The target is an NlpC/P60 family protein from Erythrobacteraceae.

Target sequence: MNADAAAFAKAAEDFIGTPFVLHGRSREHGVDCVGLVAGALEHIGRRPSAPHSYRLRNASIAGHLALAADNGFETVADHPAAPPCRGDLLLVRPGPAQAHLMIALSARHFVHAHAGLRRVALHSGKIAWPILHHWRLCAPNSGN

Starting minibinder: SAEERYKELLDEMEGVYEDMLEKYGKKNGDKIRELFKAGFARLKAAAGNPKLMDDAVIDFIEELNVYLLQQ

Computed backbone of the complex, before any changes:
Amino acid sequence: MNADAAAFAKAAEDFIGTPFVLHGRSREHGVDCVGLVAGALEHIGRRPSAPHSYRLRNASIAGHLALAADNGFETVADHPAAPPCRGDLLLVRPGPAQAHLMIALSARHFVHAHAGLRRVALHSGKIAWPILHHWRLCAPNSGN
Amino acid sequence: SAEERYKELLDEMEGVYEDMLEKYGKKNGDKIRELFKAGFARLKAAAGNPKLMDDAVIDFIEELNVYLLQQ
Repeated sequence: MNADAAAFAKAAEDFIGTPFVLHGRSREHGVDCVGLVAGALEHIGRRPSAPHSYRLRNASIAGHLALAADNGFETVADHPAAPPCRGDLLLVRPGPAQAHLMIALSARHFVHAHAGLRRVALHSGKIAWPILHHWRLCAPNSGN
Repeated sequence: SAEERYKELLDEMEGVYEDMLEKYGKKNGDKIRELFKAGFARLKAAAGNPKLMDDAVIDFIEELNVYLLQQ
């Protein structure tokens, strides 16, 4: 509902087709899941704090948590019962050696940097992976 | 450069290796060591080509996750 969440989702949607590059932070050269979130935040005029490095360790989700905490995302209180809303950020676990970020376009459509497809792609339908965390973007000047 | 990218990806894989041994080494350590030996060899064979190196790491992580999900 807030304008920043809608703009964030639209910016993320505009990344569809961008190449996937491990540790990528550039729309031109490619992004990973952290780079997608940071890039969409930059597009809507924010100055995202992104982790210095991103690791694939399954025990190391600290960078993902810091990205959300440092960039205006707040925990959705009713997770897992609350459905995703446009602009929500989800941390999911596709496998034991990987944690992954997805951005909701609606309750049933999500954008994410898809390593297997080598690009930012649309996911349609229910998320099949465990959801570790669910955040919502808050307006910077009204939510500070 | 391709050399800098190789070092970056090698460090990433070494970190994942340490974490997997720490978490799964008691039950699956021999298999994990075998998988990572093959994974490091694939990365080394792709050295000099950033796209091939990236593909090697991405594909290896997918294979590792498949194995671990079956446990």

All structures and effects on binding reported here come from computation, not experiment.

## Variant 1

Together, the binder substitutions K23H, D54Y and I58V are predicted to diminish binding greatly relative to the starting baseline. K23 and D54 only graze the target, whereas I58 nestles against target F20, L22, A115 and R118. A shorter valine may underfill this patch, but the variant cannot be placed reliably, so the cause is uncertain.

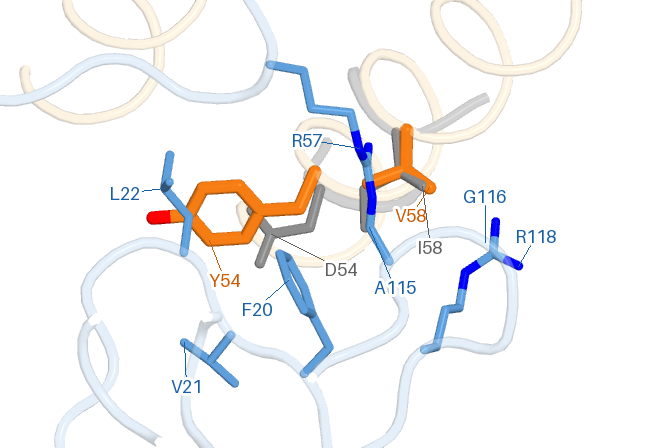
I58V and D54Y near target F20, V21, L22 and R118, with old side chains gray, new ones orange and target residues blue. Throughout, dashed lines are the polar contacts of just the one model drawn; the description keeps to bonds found in a majority of the models.

## Variant 2

Y24H leaves predicted affinity about the same and is not kept. Tyrosine rests against target P96, while histidine scarcely reaches it, suggesting that this contact contributes little.

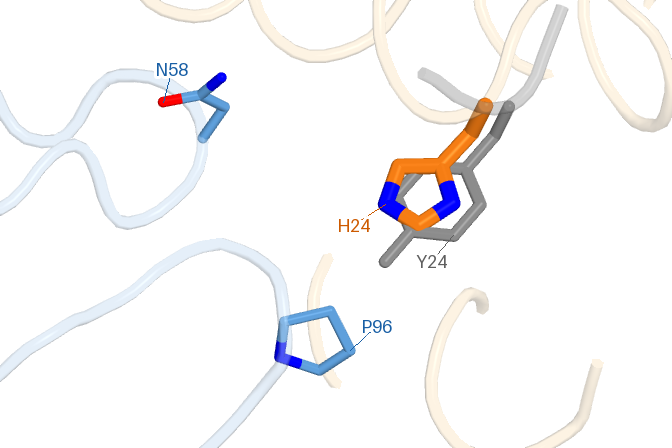
Y24H beside target N58 and P96.

## Variant 3

For G15Q, M20F and E62T, the predicted effect is negative. Q15 stays peripheral, F20 loses most of the methionine's contact with target A97, and T62 gives up a hydrogen bond to the target G116 backbone. Binder E8 and E12 also lose hydrogen bonds, and new contacts elsewhere apparently do not compensate.

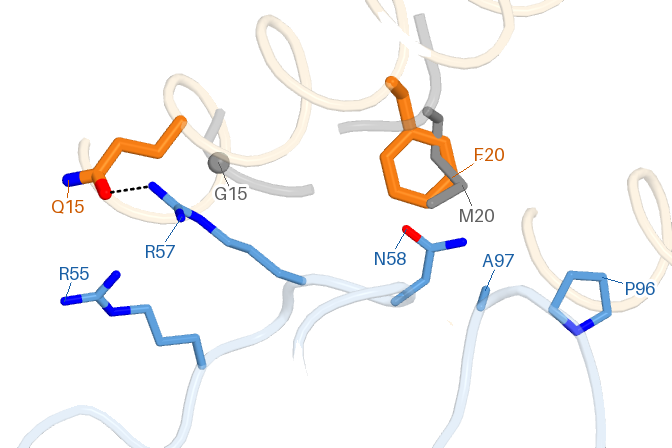
M20F and G15Q near target R55, R57, P96 and A97.

## Variant 4

With D19Y, V57A and I58V, predicted affinity falls sharply. In the baseline, D19 lies against target R57, and both V57 and I58 contact target L22. Trimming these neighboring hydrophobic side chains may leave L22 poorly covered, although no dependable pose emerges and the tyrosine could also contribute.

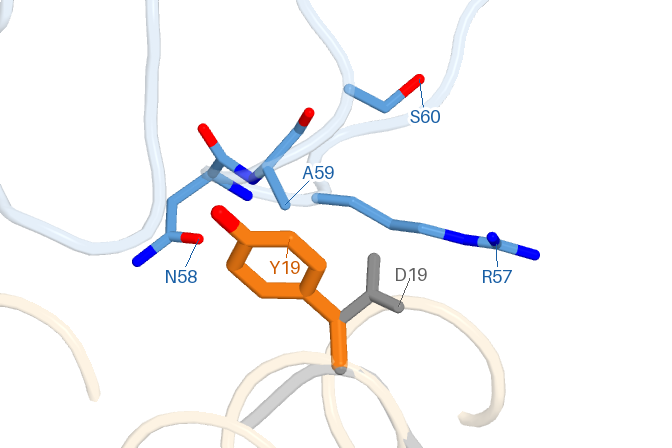
D19Y, overlaid on the baseline pose, near target R57 and N58.

## Variant 5

The combination of E12D, D19W and D55W is predicted to destabilize the complex. It shortens the side chain meeting target H23, R55 and L56, and replaces acids beside target R57 and R118 with bulky rings. Losing the D55 salt bridge to R118 is a plausible cost, but the variant's placement is too uncertain to tell.

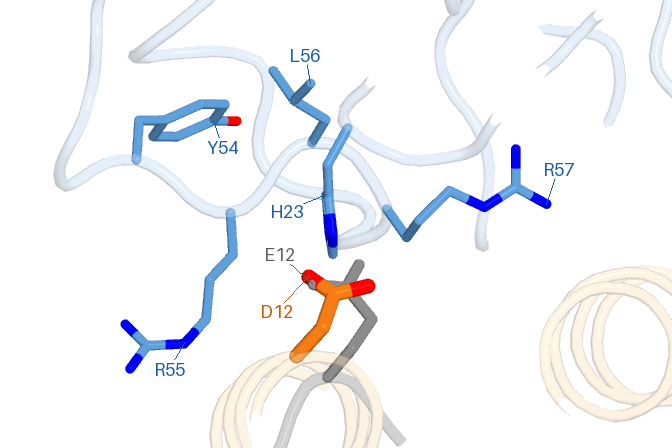
E12D near target H23, R55 and L56.

## Variant 6

D59E is roughly equivalent by the score and is not adopted. Glutamate preserves the salt bridge to target R118, so either acid appears to serve.

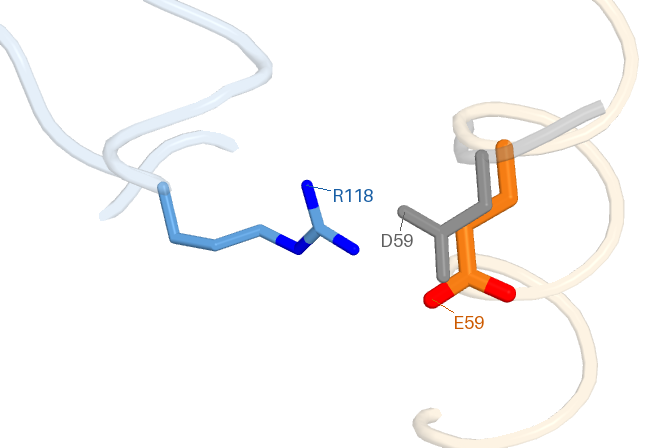
D59E beside target R118.

## Variant 7

The predicted effect of E62L is neutral, and the baseline stands. Leucine cannot maintain the side-chain hydrogen bond to the target G116 backbone and only brushes the nearby surface. That bond therefore seems dispensable, and its loss alone is unlikely to explain variant 3.

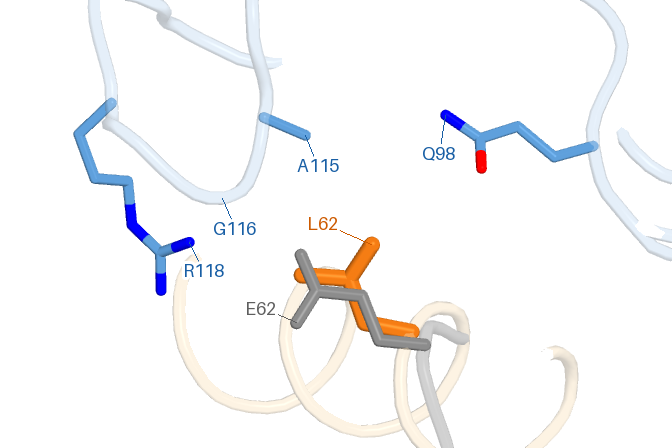
E62L near target Q98, A115, G116 and R118.

## Variant 8

A variant carrying E8F, K23H and D54G is inferior by the score. F8 lies against target H23 and S53, but binder positions 8 and 12 no longer hydrogen-bond to that histidine. Binder positions 23 and 54 lose their marginal contacts. Weaker polar pairing, or a helix loosened by glycine, could account for the decline.

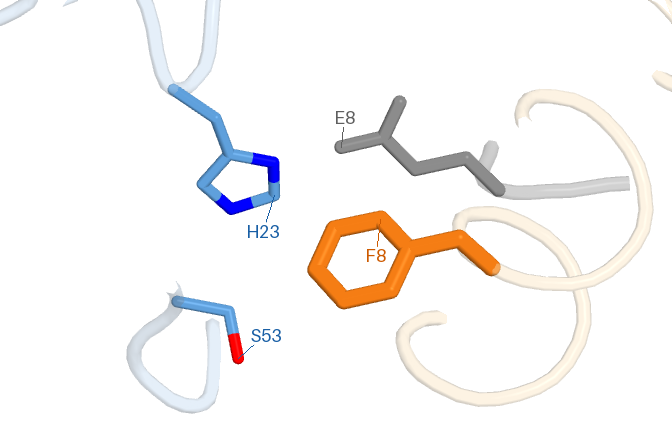
E8F beside target H23 and S53.

## Variant 9

E12D alone is predicted to boost binding and joins the baseline. Aspartate keeps the hydrogen bond to target H23 and the packing against H23 and L56, while losing the R55 contact and the L56 backbone bond. Binder R5 gains packing against target L22, and binder E8 loses its bond to H23. The shorter acid may fit more comfortably, though the contacts offer no clear explanation. The loss in variant 5 thus probably involves one or both tryptophans.

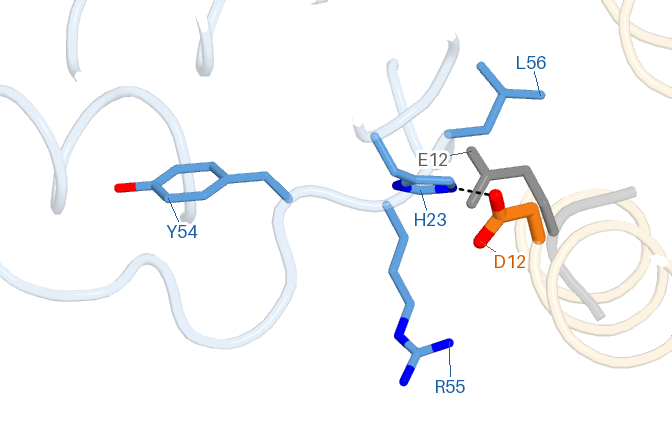
E12D among target H23, Y54, R55 and L56.

## Variant 10

D12G, Y24F and N65T together are predicted to destabilize the complex severely. No reliable pose is obtained. Glycine removes the side chain that bonds to target H23, and phenylalanine drops a hydroxyl near target P96. Threonine may be unable to reproduce the hydrogen bonds from N65 to target Q98 and the A97 backbone. These effects cannot be separated.

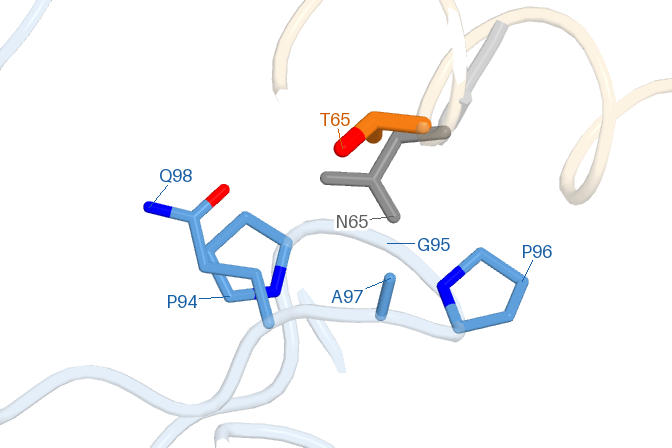
N65T, overlaid on the baseline pose, near target G95, A97 and Q98.

## Variant 11

Predicted affinity rises with M13L, M20L and D54Q, and all three are carried forward. Position 13 has no persistent target contact before or after, and L20 preserves the packing against target A97. Where D54 only skimmed the surface, Q54 hydrogen-bonds to the backbone of target F20 and L22 and leans against L22. Meanwhile, binder I58 loses contact with L22, and binder D59 loses its salt bridge.

Glutamine reaches farther than aspartate and can both donate and accept hydrogen bonds, which suits an exposed backbone. It is a plausible source of the gain, but is not tested alone.

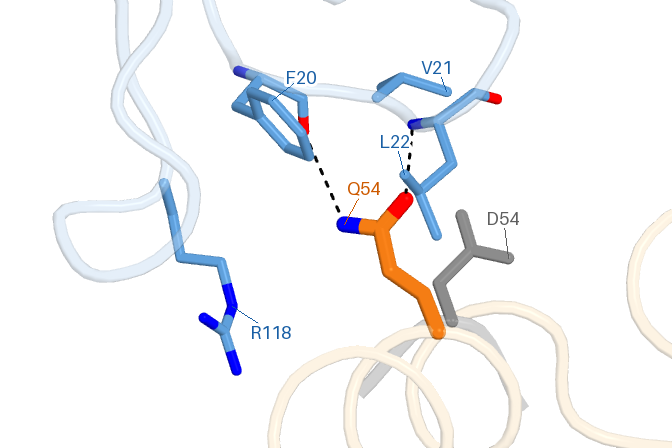
D54Q near target F20, V21, L22 and R118.

## Variant 12

The predicted effect of R5L, Q54M and I58E is strongly negative. Leucine and methionine cannot replace the hydrogen bonds that R5 and Q54 make to the target backbone around L22, and glutamate brings charge to the largely nonpolar site of I58. Any of these could matter, as the variant has no trustworthy pose to inspect.

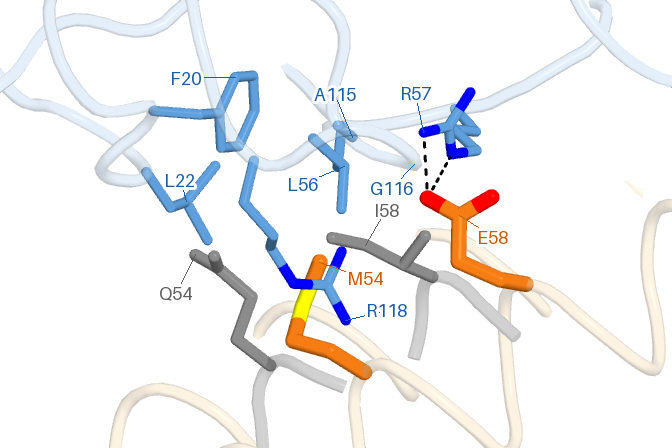
I58E and Q54M near target F20, L22, A115 and R118.

## Variant 13

D12S makes little difference to predicted binding and is not retained. Serine still hydrogen-bonds to target H23 but gives up packing against H23 and L56, while binder Q54 gains contact with target F20. A short polar side chain appears sufficient here, even without a charge.

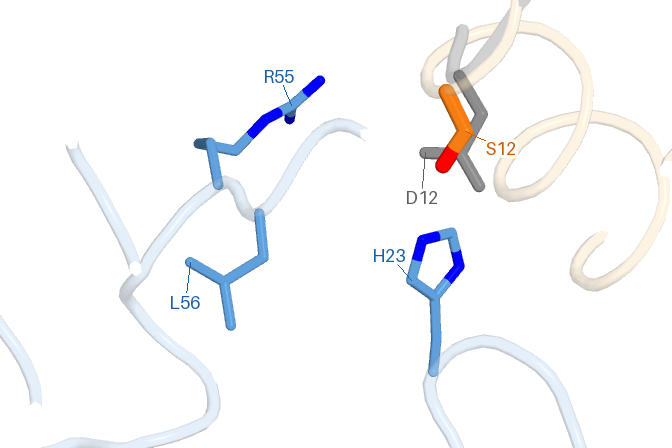
D12S beside target H23, R55 and L56.

## Variant 14

The reversions D12E, L20M and Q54D are far inferior by the score. E12 keeps its bond to target H23 but trades L56 packing for a bond to the target N58 backbone, and M20 adds contact with target P96. D54 forfeits the backbone bonds to target F20 and L22, perhaps the main cost, although the binder's D59 salt bridge returns. Only M13L remains, so it is unlikely to explain the earlier gains by itself.

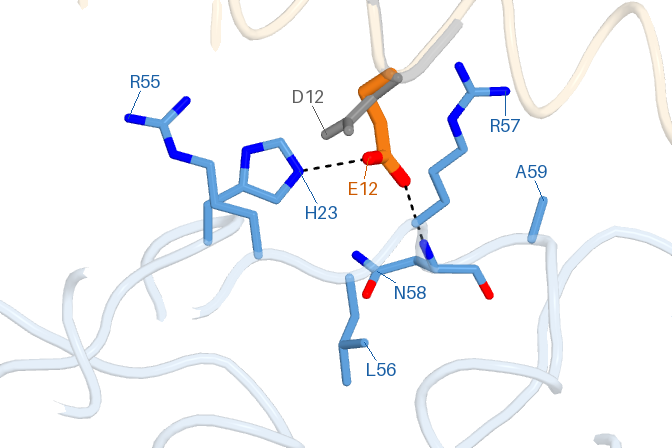
D12E near target H23, L56 and N58.

## Variant 15

L68V is predicted to diminish binding. Both side chains contact target P96, and binder D59 regains its salt bridge, so the contacts do not explain the loss. Valine may cover the proline less well, or its branching close to the backbone may disfavor the helix.

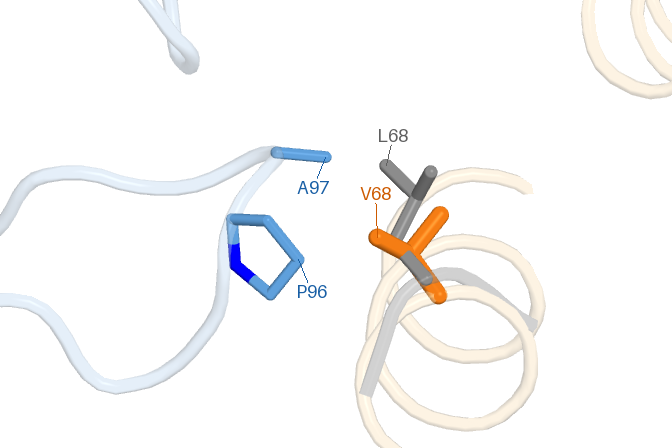
L68V beside target P96 and A97.

## Variant 16

With N65S, predicted affinity falls. Serine retains the hydrogen bond to target Q98 but loses the A97 backbone bond and the packing along G95, P96 and A97. Binder L64 also loses contact with A97. The longer amide of asparagine seems to hold this target loop in a way that a short hydroxyl cannot, consistent with variant 10.

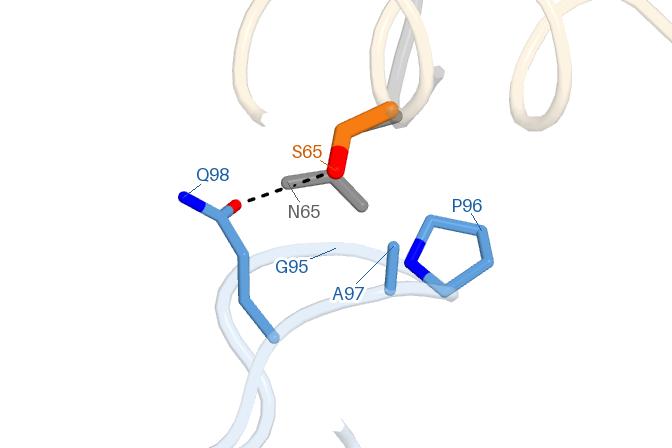
N65S beside target G95, P96, A97 and Q98.

## Variant 17

E8K is on par with the baseline by the score and is set aside. Lysine lies against target H23 just as glutamate does, suggesting that the sign of the charge matters little here.

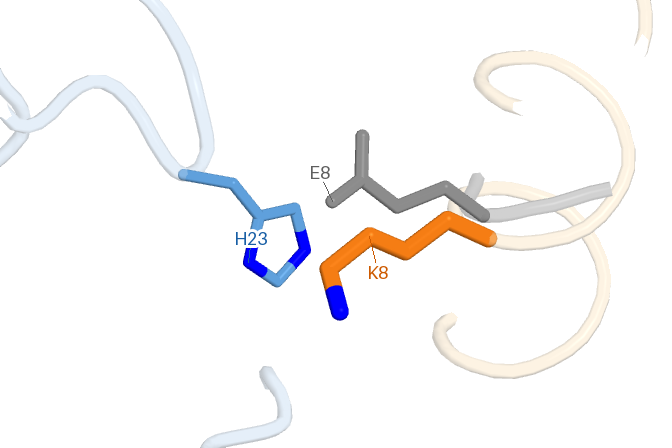
E8K beside target H23.

## Variant 18

G39A is predicted to stabilize the complex and is kept. Neither residue makes lasting contact with the target, and binder R5 and N65 lose some packing, so the interface does not account for the gain. Alanine favors helices more than glycine does and may steady the binder's first helix.

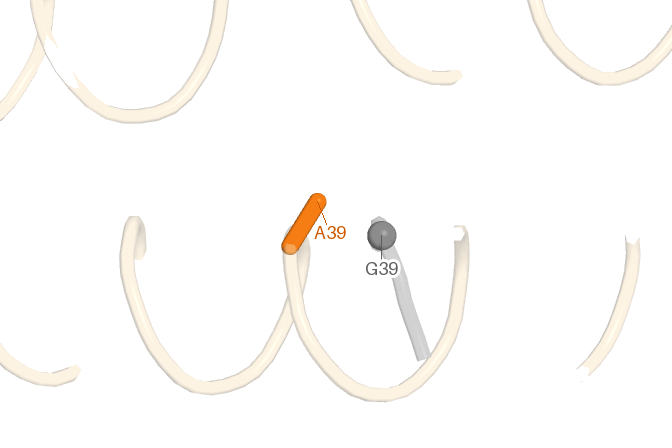
G39A, with no target residue close enough to be drawn.

## Final design

The best design combines E12D, M13L, M20L, G39A and D54Q. It is far superior to the start by the score, and its interface is predicted with confidence.

Final sequence: SAEERYKELLDDLEGVYEDLLEKYGKKNGDKIRELFKAAFARLKAAAGNPKLMQDAVIDFIEELNVYLLQQ

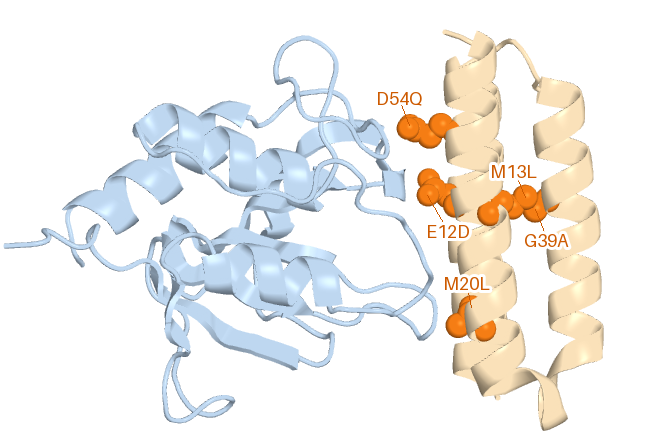
The final complex, with the target pale blue, the binder pale orange and side chains that differ from the start as orange spheres.

## What the predictions favor

The predictions favor a binder that pairs amide side chains with the backbone of the target's loops and surrounds them with nonpolar packing. At target F20 and L22, this means glutamine at binder position 54, supported by R5, V57 and I58, although these positions are varied only in combination. At the target loop from G95 to Q98, it means asparagine at 65 and leucine at 68, with binder L20, L64 and L69 alongside.

Target H23 is best met by a short hydrogen-bonding residue at position 12, either aspartate or serine. Acids at 55 and 59 pair with target R118 in the final model, though the bridge from 59 does not track predicted affinity. Away from the interface, alanine is preferred to glycine at 39, while E8K, Y24H and E62L are tolerated at contacting positions.

The predictions argue against shortening the side chains at 65 or 68. They also disfavor combinations that shrink or charge position 58, strip the backbone bonds from positions 5 and 54, or put bulky aromatics in place of the acids facing target R57 and R118.